The target is UPF0434 protein CMJ21_06070 from Phycisphaerae: MTEQIENRKSQITGSLDFELLEILVCPLTRSPLRQEGGELVGEVGGLRYPIREGIPILLIEEAALPDGVESLDAFKQRYADKIPQ

The starting nanobody, numbered sequentially along its chain: EVQLVESGGGLVQPGGSLRLSCAASGFTLSNSVIGWFRQAPGQEREFVAWIVGGTGLTYYSDSAKGRFTISRDNAKNTVYLQMNSLKPEDTGVYFCAKLRVSSSGTMTWGSWGQGTQVTVSS

This is the structural model for those sequences.
């Protein structure tokens, strides 16, 4: 029920196609994603993003850190040259 | 007007195969993400798989992995779902949908087609 109302609003507003391709990347490094298990994983640095009911949750605060990286700050330091400014 | 039209459903025996088609109009598939969903009677709609038209990146649910293959033909503006080794549990109406992104970045599935019936029965 609610989805159909939101769908009609999206159809009315929407020319989202170009921007969608630019959105399906790692939000921090802007690198391509790949599926690994039930997650999307950034090719640069390996941040892992959940998927819920087919929807990618591409939020840095939802990301799981790769092995050997203790914090987001440590990740940013290690991959600083790969993070767009 | 964005439209998606599903076809290719039918009655099939367990172990059989079907290929579903999702014909898109009103937008270019290469710039979009298209997903397949299914709904059995009395159940909520269940995600099956999606594909990024431009890159070909795919994502499958656990129930789809290994049996179903999503693909696209950008020249025909069409997405396919090849379903193999079908089981009675795969019975339902199969819908395709387009991933929408709001100006705030919220993602939702929309532009739903009318669906195509798949019945797996001995």
């Amino acid at each position: 029920m609610t989805e159909q109302i939101e769908n009609r609003k999206s159809q009315i507003t929407g020319s989202l196609d170009f921007e969608l391709l630019e959105i399906l990347v790692c939000p921090l490094t802007r690198s391509p994603l790949r599926q690994e298990g039930g997650e999307l994983v950034g090719e640069v640095g390996g941040l892992r993003y959940p998927i819920r009911e087919g929807i990618p949750i591409l939020l840095i605060e939802e990301a799981a850190l790769p092995d050997g990286v203790e914090s987001l700050d440590a990740f940013k330091q290690r991959y600083a040259d790969k993070i767009p400014q | 007007e964005v439209q998606l039209v599903e076809s290719g459903g039918g009655l099939v025996q367990p172990g059989g195969s079907l290929r579903l088609s999702c014909a898109a109009s009103g937008f270019t598939l290469s710039n979009s993400v298209i997903g397949w969903f299914r709904q059995a009677p009395g159940q909520e709609r269940e995600f099956v798989a999606w594909i990024v038209g431009g890159t070909g990146l795919t994502y499958y649910s656990d129930s789809a992995k290994g049996r179903f293959t999503i693909s696209r033909d950008n020249a025909k503006n069409t997405v396919y779902l090849q379903m193999n080794s079908l089981k009675p549990e795969d019975t339902g109406v199969y819908f395709c949908a387009k991933l929408r992104v709001s100006s705030s970045g919220t993602m939702t599935w929309g532009s739903w087609g009318q669906g195509t019936q798949v019945t797996v029965s001995s």

All structures and effects on binding described here come from predictions of the complex, not from measurements.

Q: What happens when the binder's CDR2 takes the replacement W50L?

A: Computed binding goes down, and the starting design remains the incumbent. W50 rests against target L40 and P56 and hydrogen bonds to the backbone of target G54. With leucine, no reliable binding pose emerges. Leucine is still hydrophobic, but it lacks the broad ring and its hydrogen-bond donor, which probably explains the loss.

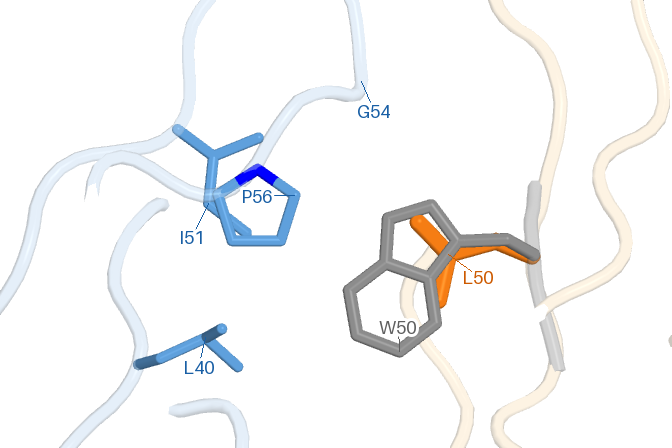
W50L overlaid on the earlier pose, with the old side chain gray, the new one orange, and target L40, I51, G54 and P56 blue. Each close-up shows one of several predicted models, with close polar atoms joined by dashes; the text follows the consensus of the predictions, so the two can differ.

Q: How does T58S+L99V, spanning CDR2 and CDR3, fare?

A: The pair is predicted to impair binding and is dropped. Binder T58 only grazes target Q35, while binder L99 lies against target L20. The variant cannot be placed with confidence. Valine may be too short to reach that leucine, but the effects of the two replacements cannot be separated.

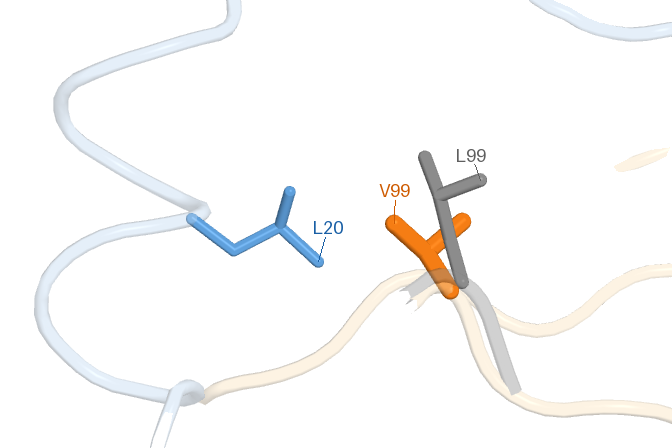
L99V overlaid on the earlier pose, beside target L20.

Q: What does V33L do in CDR1?

A: Computed binding holds about level, so the incumbent stays. V33 touches target L20 and L24, whereas leucine keeps only L20. The pose shifts: binder N31 leaves target L21, and binder Y59 and Y60 lose their hydrogen bonds to target G38 and Q35. The contacts do not explain why this costs so little.

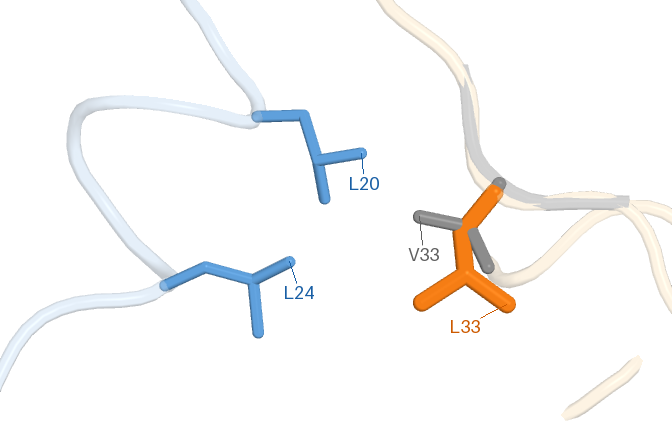
V33L with target L20 and L24, the old binder overlaid on the new pose.

Q: Back in CDR2, what comes of W50Q?

A: The result is a large predicted loss. Tryptophan's contacts with target L40, G54 and P56 give way to an uncertain pose. Glutamine can donate a hydrogen bond yet fares worse than leucine, suggesting that this patch chiefly needs hydrophobic bulk.

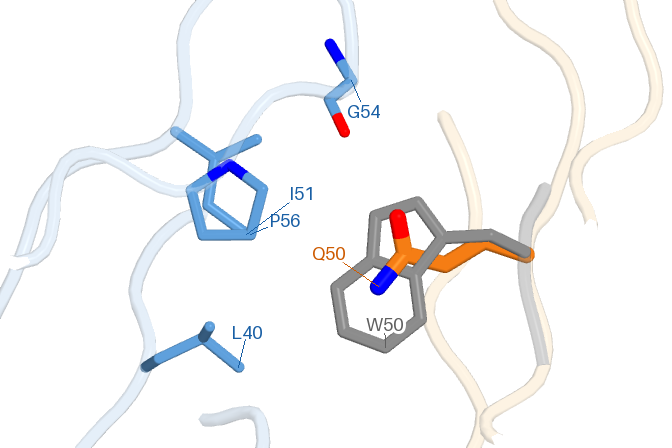
W50Q overlaid on the earlier pose, with target L40, I51, G54 and P56.

Q: How does the complex respond to S30I in CDR1?

A: Predicted binding is essentially unchanged, and the replacement is not kept. Serine just brushes target L21, and isoleucine finds no lasting partner, so its hydrophobic surface seems to go unused. The binder also shifts, separating its V33, L99 and V101 from target L24, L20 and I23, respectively.

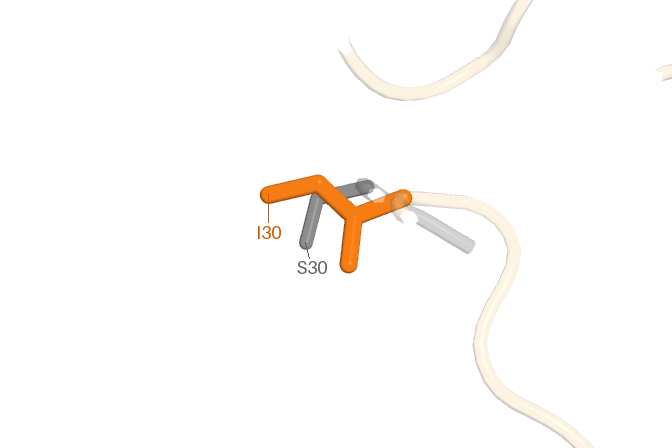
S30I, with no target residue near enough to draw.

Q: What if CDR1 takes an aromatic ring through V33F?

A: This step is expected to hurt. Valine sits against target L20 and L24, but phenylalanine yields no dependable pose. Since leucine is tolerated here, the site probably has room for an aliphatic side chain but not for a larger, rigid ring.

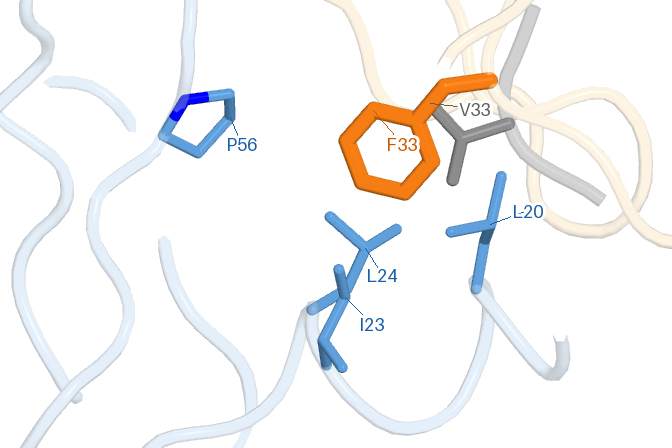
V33F with target L20, I23, L24 and P56.

Q: What is the effect of lengthening a CDR1 amide with N31Q?

A: Computed binding barely moves, and the incumbent stands. Asparagine lies against target D17 and L21, while glutamine makes no consistent contact. Those contacts therefore appear to contribute little.

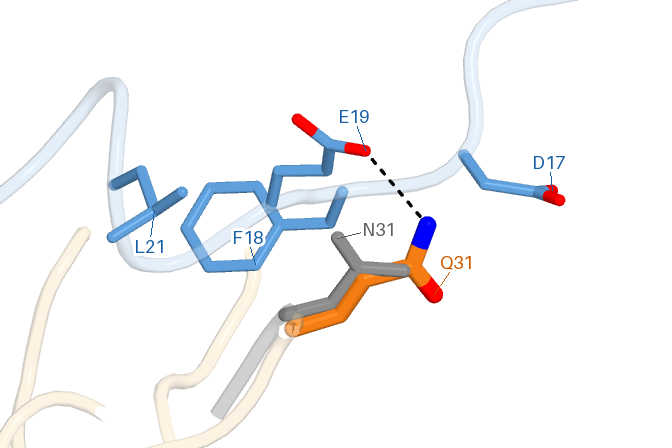
N31Q with target D17, F18, E19 and L21.

Q: And N31R, at the same position?

A: The variant is expected to be a weaker binder. Arginine might seem a natural partner for target D17, which asparagine touches, but the model finds no convincing pose. As glutamine gives up the old contacts harmlessly, the trouble more likely lies in arginine's size or charge.

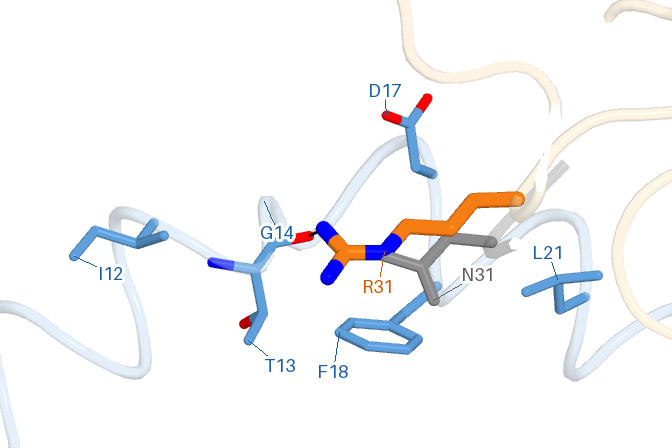
N31R with nearby target residues, including D17, F18 and L21.

Q: What follows from T55N+G110H, in CDR2 and CDR3?

A: This is a predicted gain, and the variant becomes the incumbent. Neither position holds a steady target contact before or after. Elsewhere, binder W50, Y59 and M107 pick up target I51, L40 and I55, respectively, while binder N31 and V33 let go of target L21 and L24. The effect may be indirect, through loop shape, and neither replacement can be credited alone.

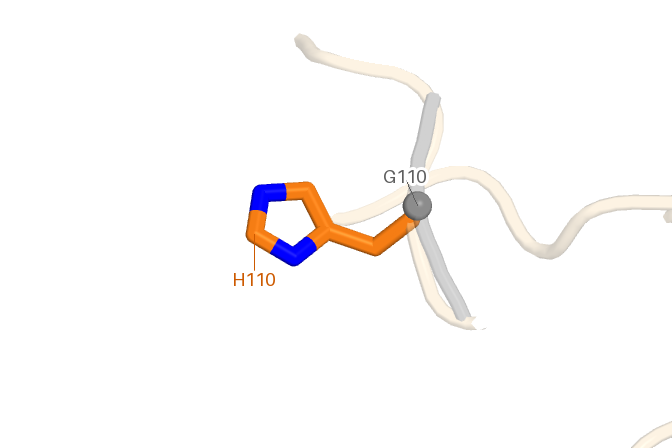
G110H, the old binder overlaid on the new pose, with no target residue near enough to draw.

Q: How does M107V in CDR3 compare with this incumbent?

A: It is predicted to impair binding. Methionine reaches target I55 and P56, whereas the valine variant has no trustworthy pose. A short, branched side chain probably cannot extend into this hydrophobic patch as a long, flexible one does.

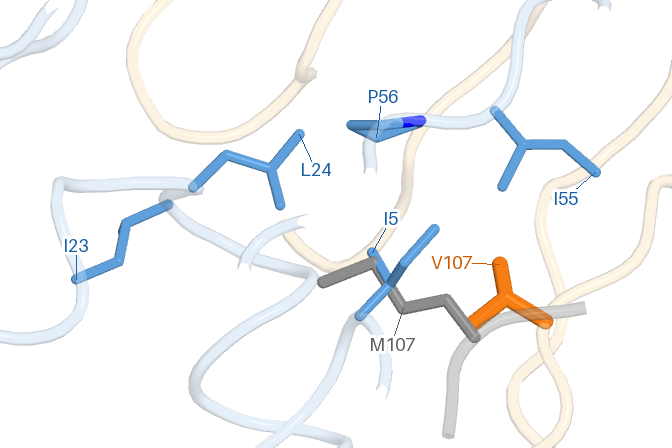
M107V with target I5, I23, L24, I55 and P56.

Q: What about K98Y, also in CDR3?

A: Computed binding goes down sharply. Lysine forms a salt bridge with target D17, and with tyrosine the binder's placement becomes uncertain. Losing the positive charge is a likely cause, perhaps compounded by the ring's bulk.

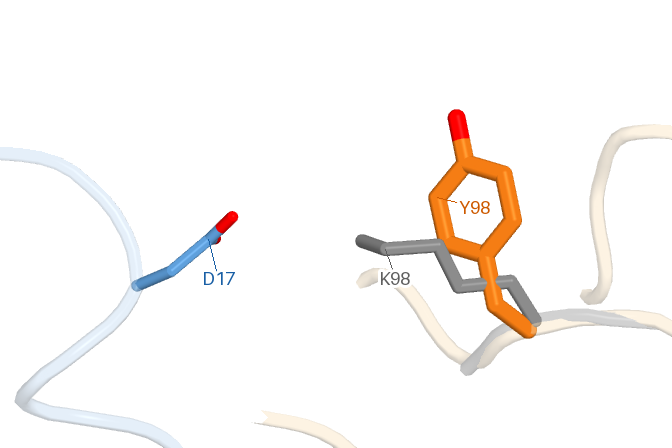
K98Y overlaid on the earlier pose, beside target D17.

Q: What happens when R100E reverses a charge in CDR3?

A: Computed binding goes up, and R100E joins the incumbent. Arginine has no stable target partner, and glutamate only skims target L16 in a shifted pose. So faint a contact does not explain the gain.

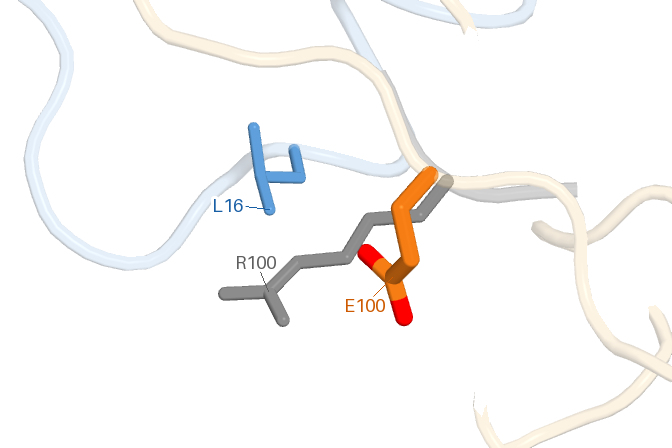
R100E beside target L16.

Q: Where does L57I+V101F, in CDR2 and CDR3, lead?

A: It leads to a large predicted loss. Binder L57 meets target L33, and binder V101 meets target L20 and I23, but the variant cannot be positioned reliably. Altered branching at 57 or crowding at 101 could each spoil the hydrophobic fit, and this step cannot tell them apart.

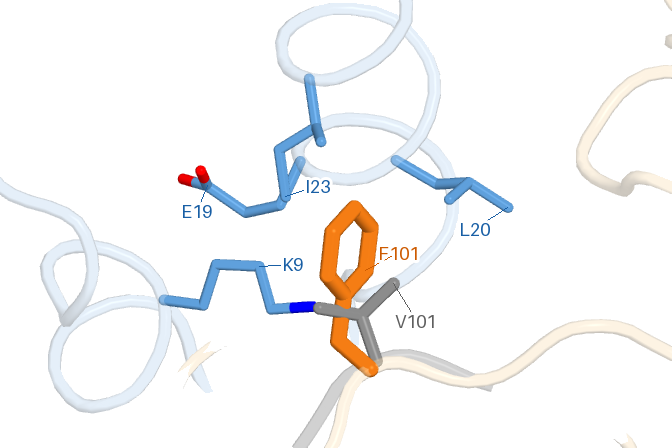
V101F overlaid on the earlier pose, with target K9, E19, L20 and I23.

Q: How does CDR2 take Y59I?

A: The replacement is expected to hurt badly. Tyrosine spreads across target Q35, G38, L40 and I51 and hydrogen bonds to the backbone of G38. Isoleucine leaves the pose in doubt, presumably because it offers neither a flat ring nor a polar tip.

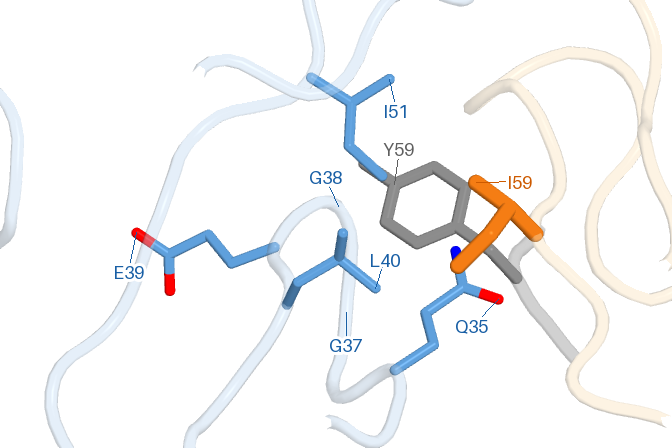
Y59I with target Q35, G37, G38, E39, L40 and I51.

Q: What does shortening a CDR2 side chain with V52A do?

A: It is predicted to improve binding greatly and is carried forward. Valine presses on target L24, while alanine only brushes target L21 and L24. The pose shifts, bringing binder L99 and M107 onto target L20. Removing bulk may let CDR3 settle against the target's helix, apparently outweighing any repulsion from binder E100, which now sits near target D17.

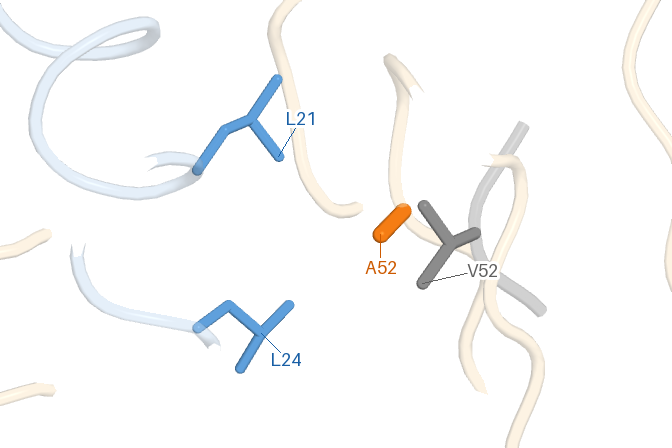
V52A with target L21 and L24.

Q: What is the outcome of S32F in CDR1?

A: The variant is expected to be a much weaker binder. Serine hydrogen bonds to target D17. Phenylalanine loses that bond and hardly reaches target L20, which also loses contact with binder M107. A bulky nonpolar ring seems a poor substitute for a small hydroxyl beside a carboxylate.

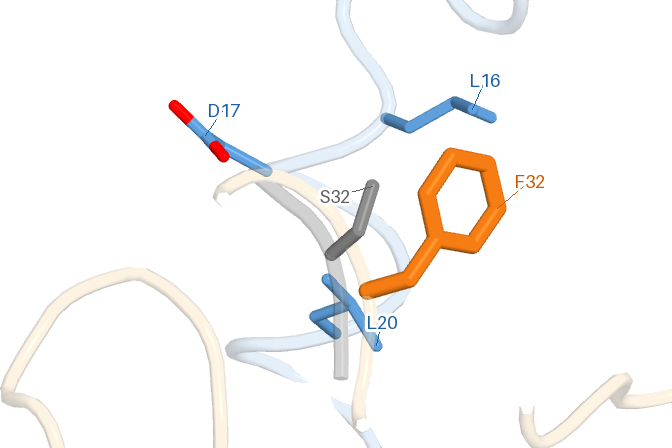
S32F with target L16, D17 and L20.

Q: How does K98Q fare in CDR3?

A: It brings a predicted loss. The salt bridge to target D17 becomes a hydrogen bond, and binder W50 slips off target P56. Binder E100 no longer sits close to D17, but this does not make up the difference. Together with K98Y, the result suggests that a polar group alone cannot replace the positive charge.

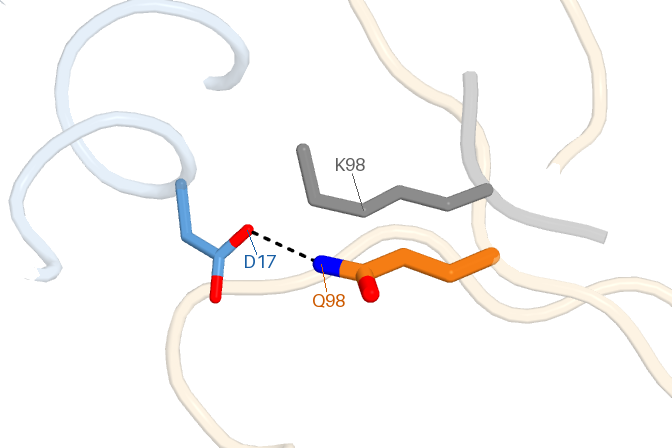
K98Q beside target D17.

Q: What results from Y59Q in CDR2?

A: Computed binding goes down steeply, so the incumbent stays. Tyrosine covers target Q35, G38, L40 and I51, while glutamine gives no credible pose, although it could in principle hydrogen bond to G38. With both hydrophobic isoleucine and polar glutamine falling short, the site appears to need the ring, perhaps along with its hydroxyl.

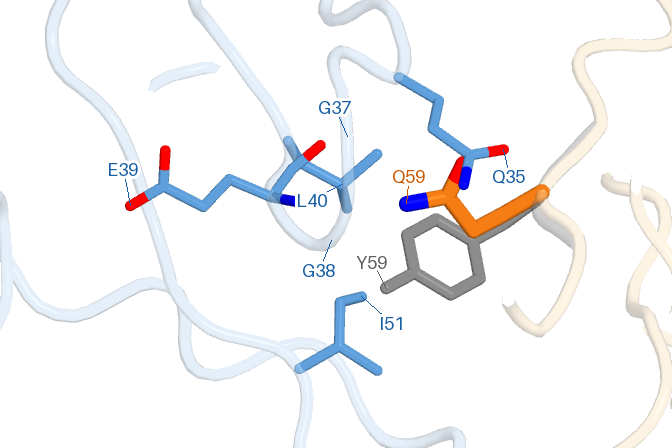
Y59Q overlaid on the earlier pose, with target Q35, G37, G38, E39, L40 and I51.

The best design carries V52A+T55N+R100E+G110H. Its interface is modelled with confidence, and it is expected to be a far stronger binder than the starting nanobody.

Its sequence is: EVQLVESGGGLVQPGGSLRLSCAASGFTLSNSVIGWFRQAPGQEREFVAWIAGGNGLTYYSDSAKGRFTISRDNAKNTVYLQMNSLKPEDTGVYFCAKLEVSSSGTMTWHSWGQGTQVTVSS

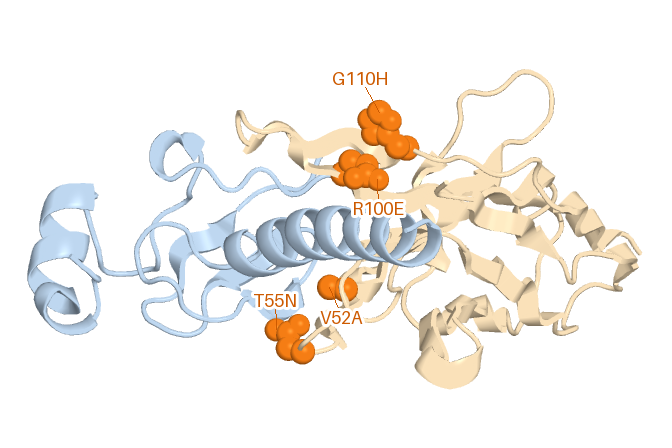
The whole final complex, with the target pale blue, the binder pale orange and the side chains that differ from the start as orange spheres.

Against this target, the predictions favor aromatic side chains that can also hydrogen bond in CDR2. Binder W50 covers target L40, G54 and P56, binder Y59 covers target Q35, G38, L40 and I51, and each bonds to a glycine backbone. Target D17 is best served by a positive charge at binder position 98 and a small hydrogen-bond donor at 32.

The target's hydrophobic surface at L20, I23, I55 and P56 appears to suit the binder's long, flexible M107, with aliphatic V33, L99 and V101 gathered around target L20. Binder F47 and W109 also contact the loop around target G54, though neither is varied. The predictions prefer a small alanine at binder position 52, and they also favor R100E and the pair T55N+G110H, all of which touch the target little or not at all.

In the binder, they argue against trading away the rings at 50 and 59, removing the charge at 98, shortening 107 to valine, or placing arginine at 31 or phenylalanine at 32 or 33. T58S+L99V and L57I+V101F are also disfavored, though only as pairs. The predicted gains come from keeping the main contact residues and adjusting the positions around them.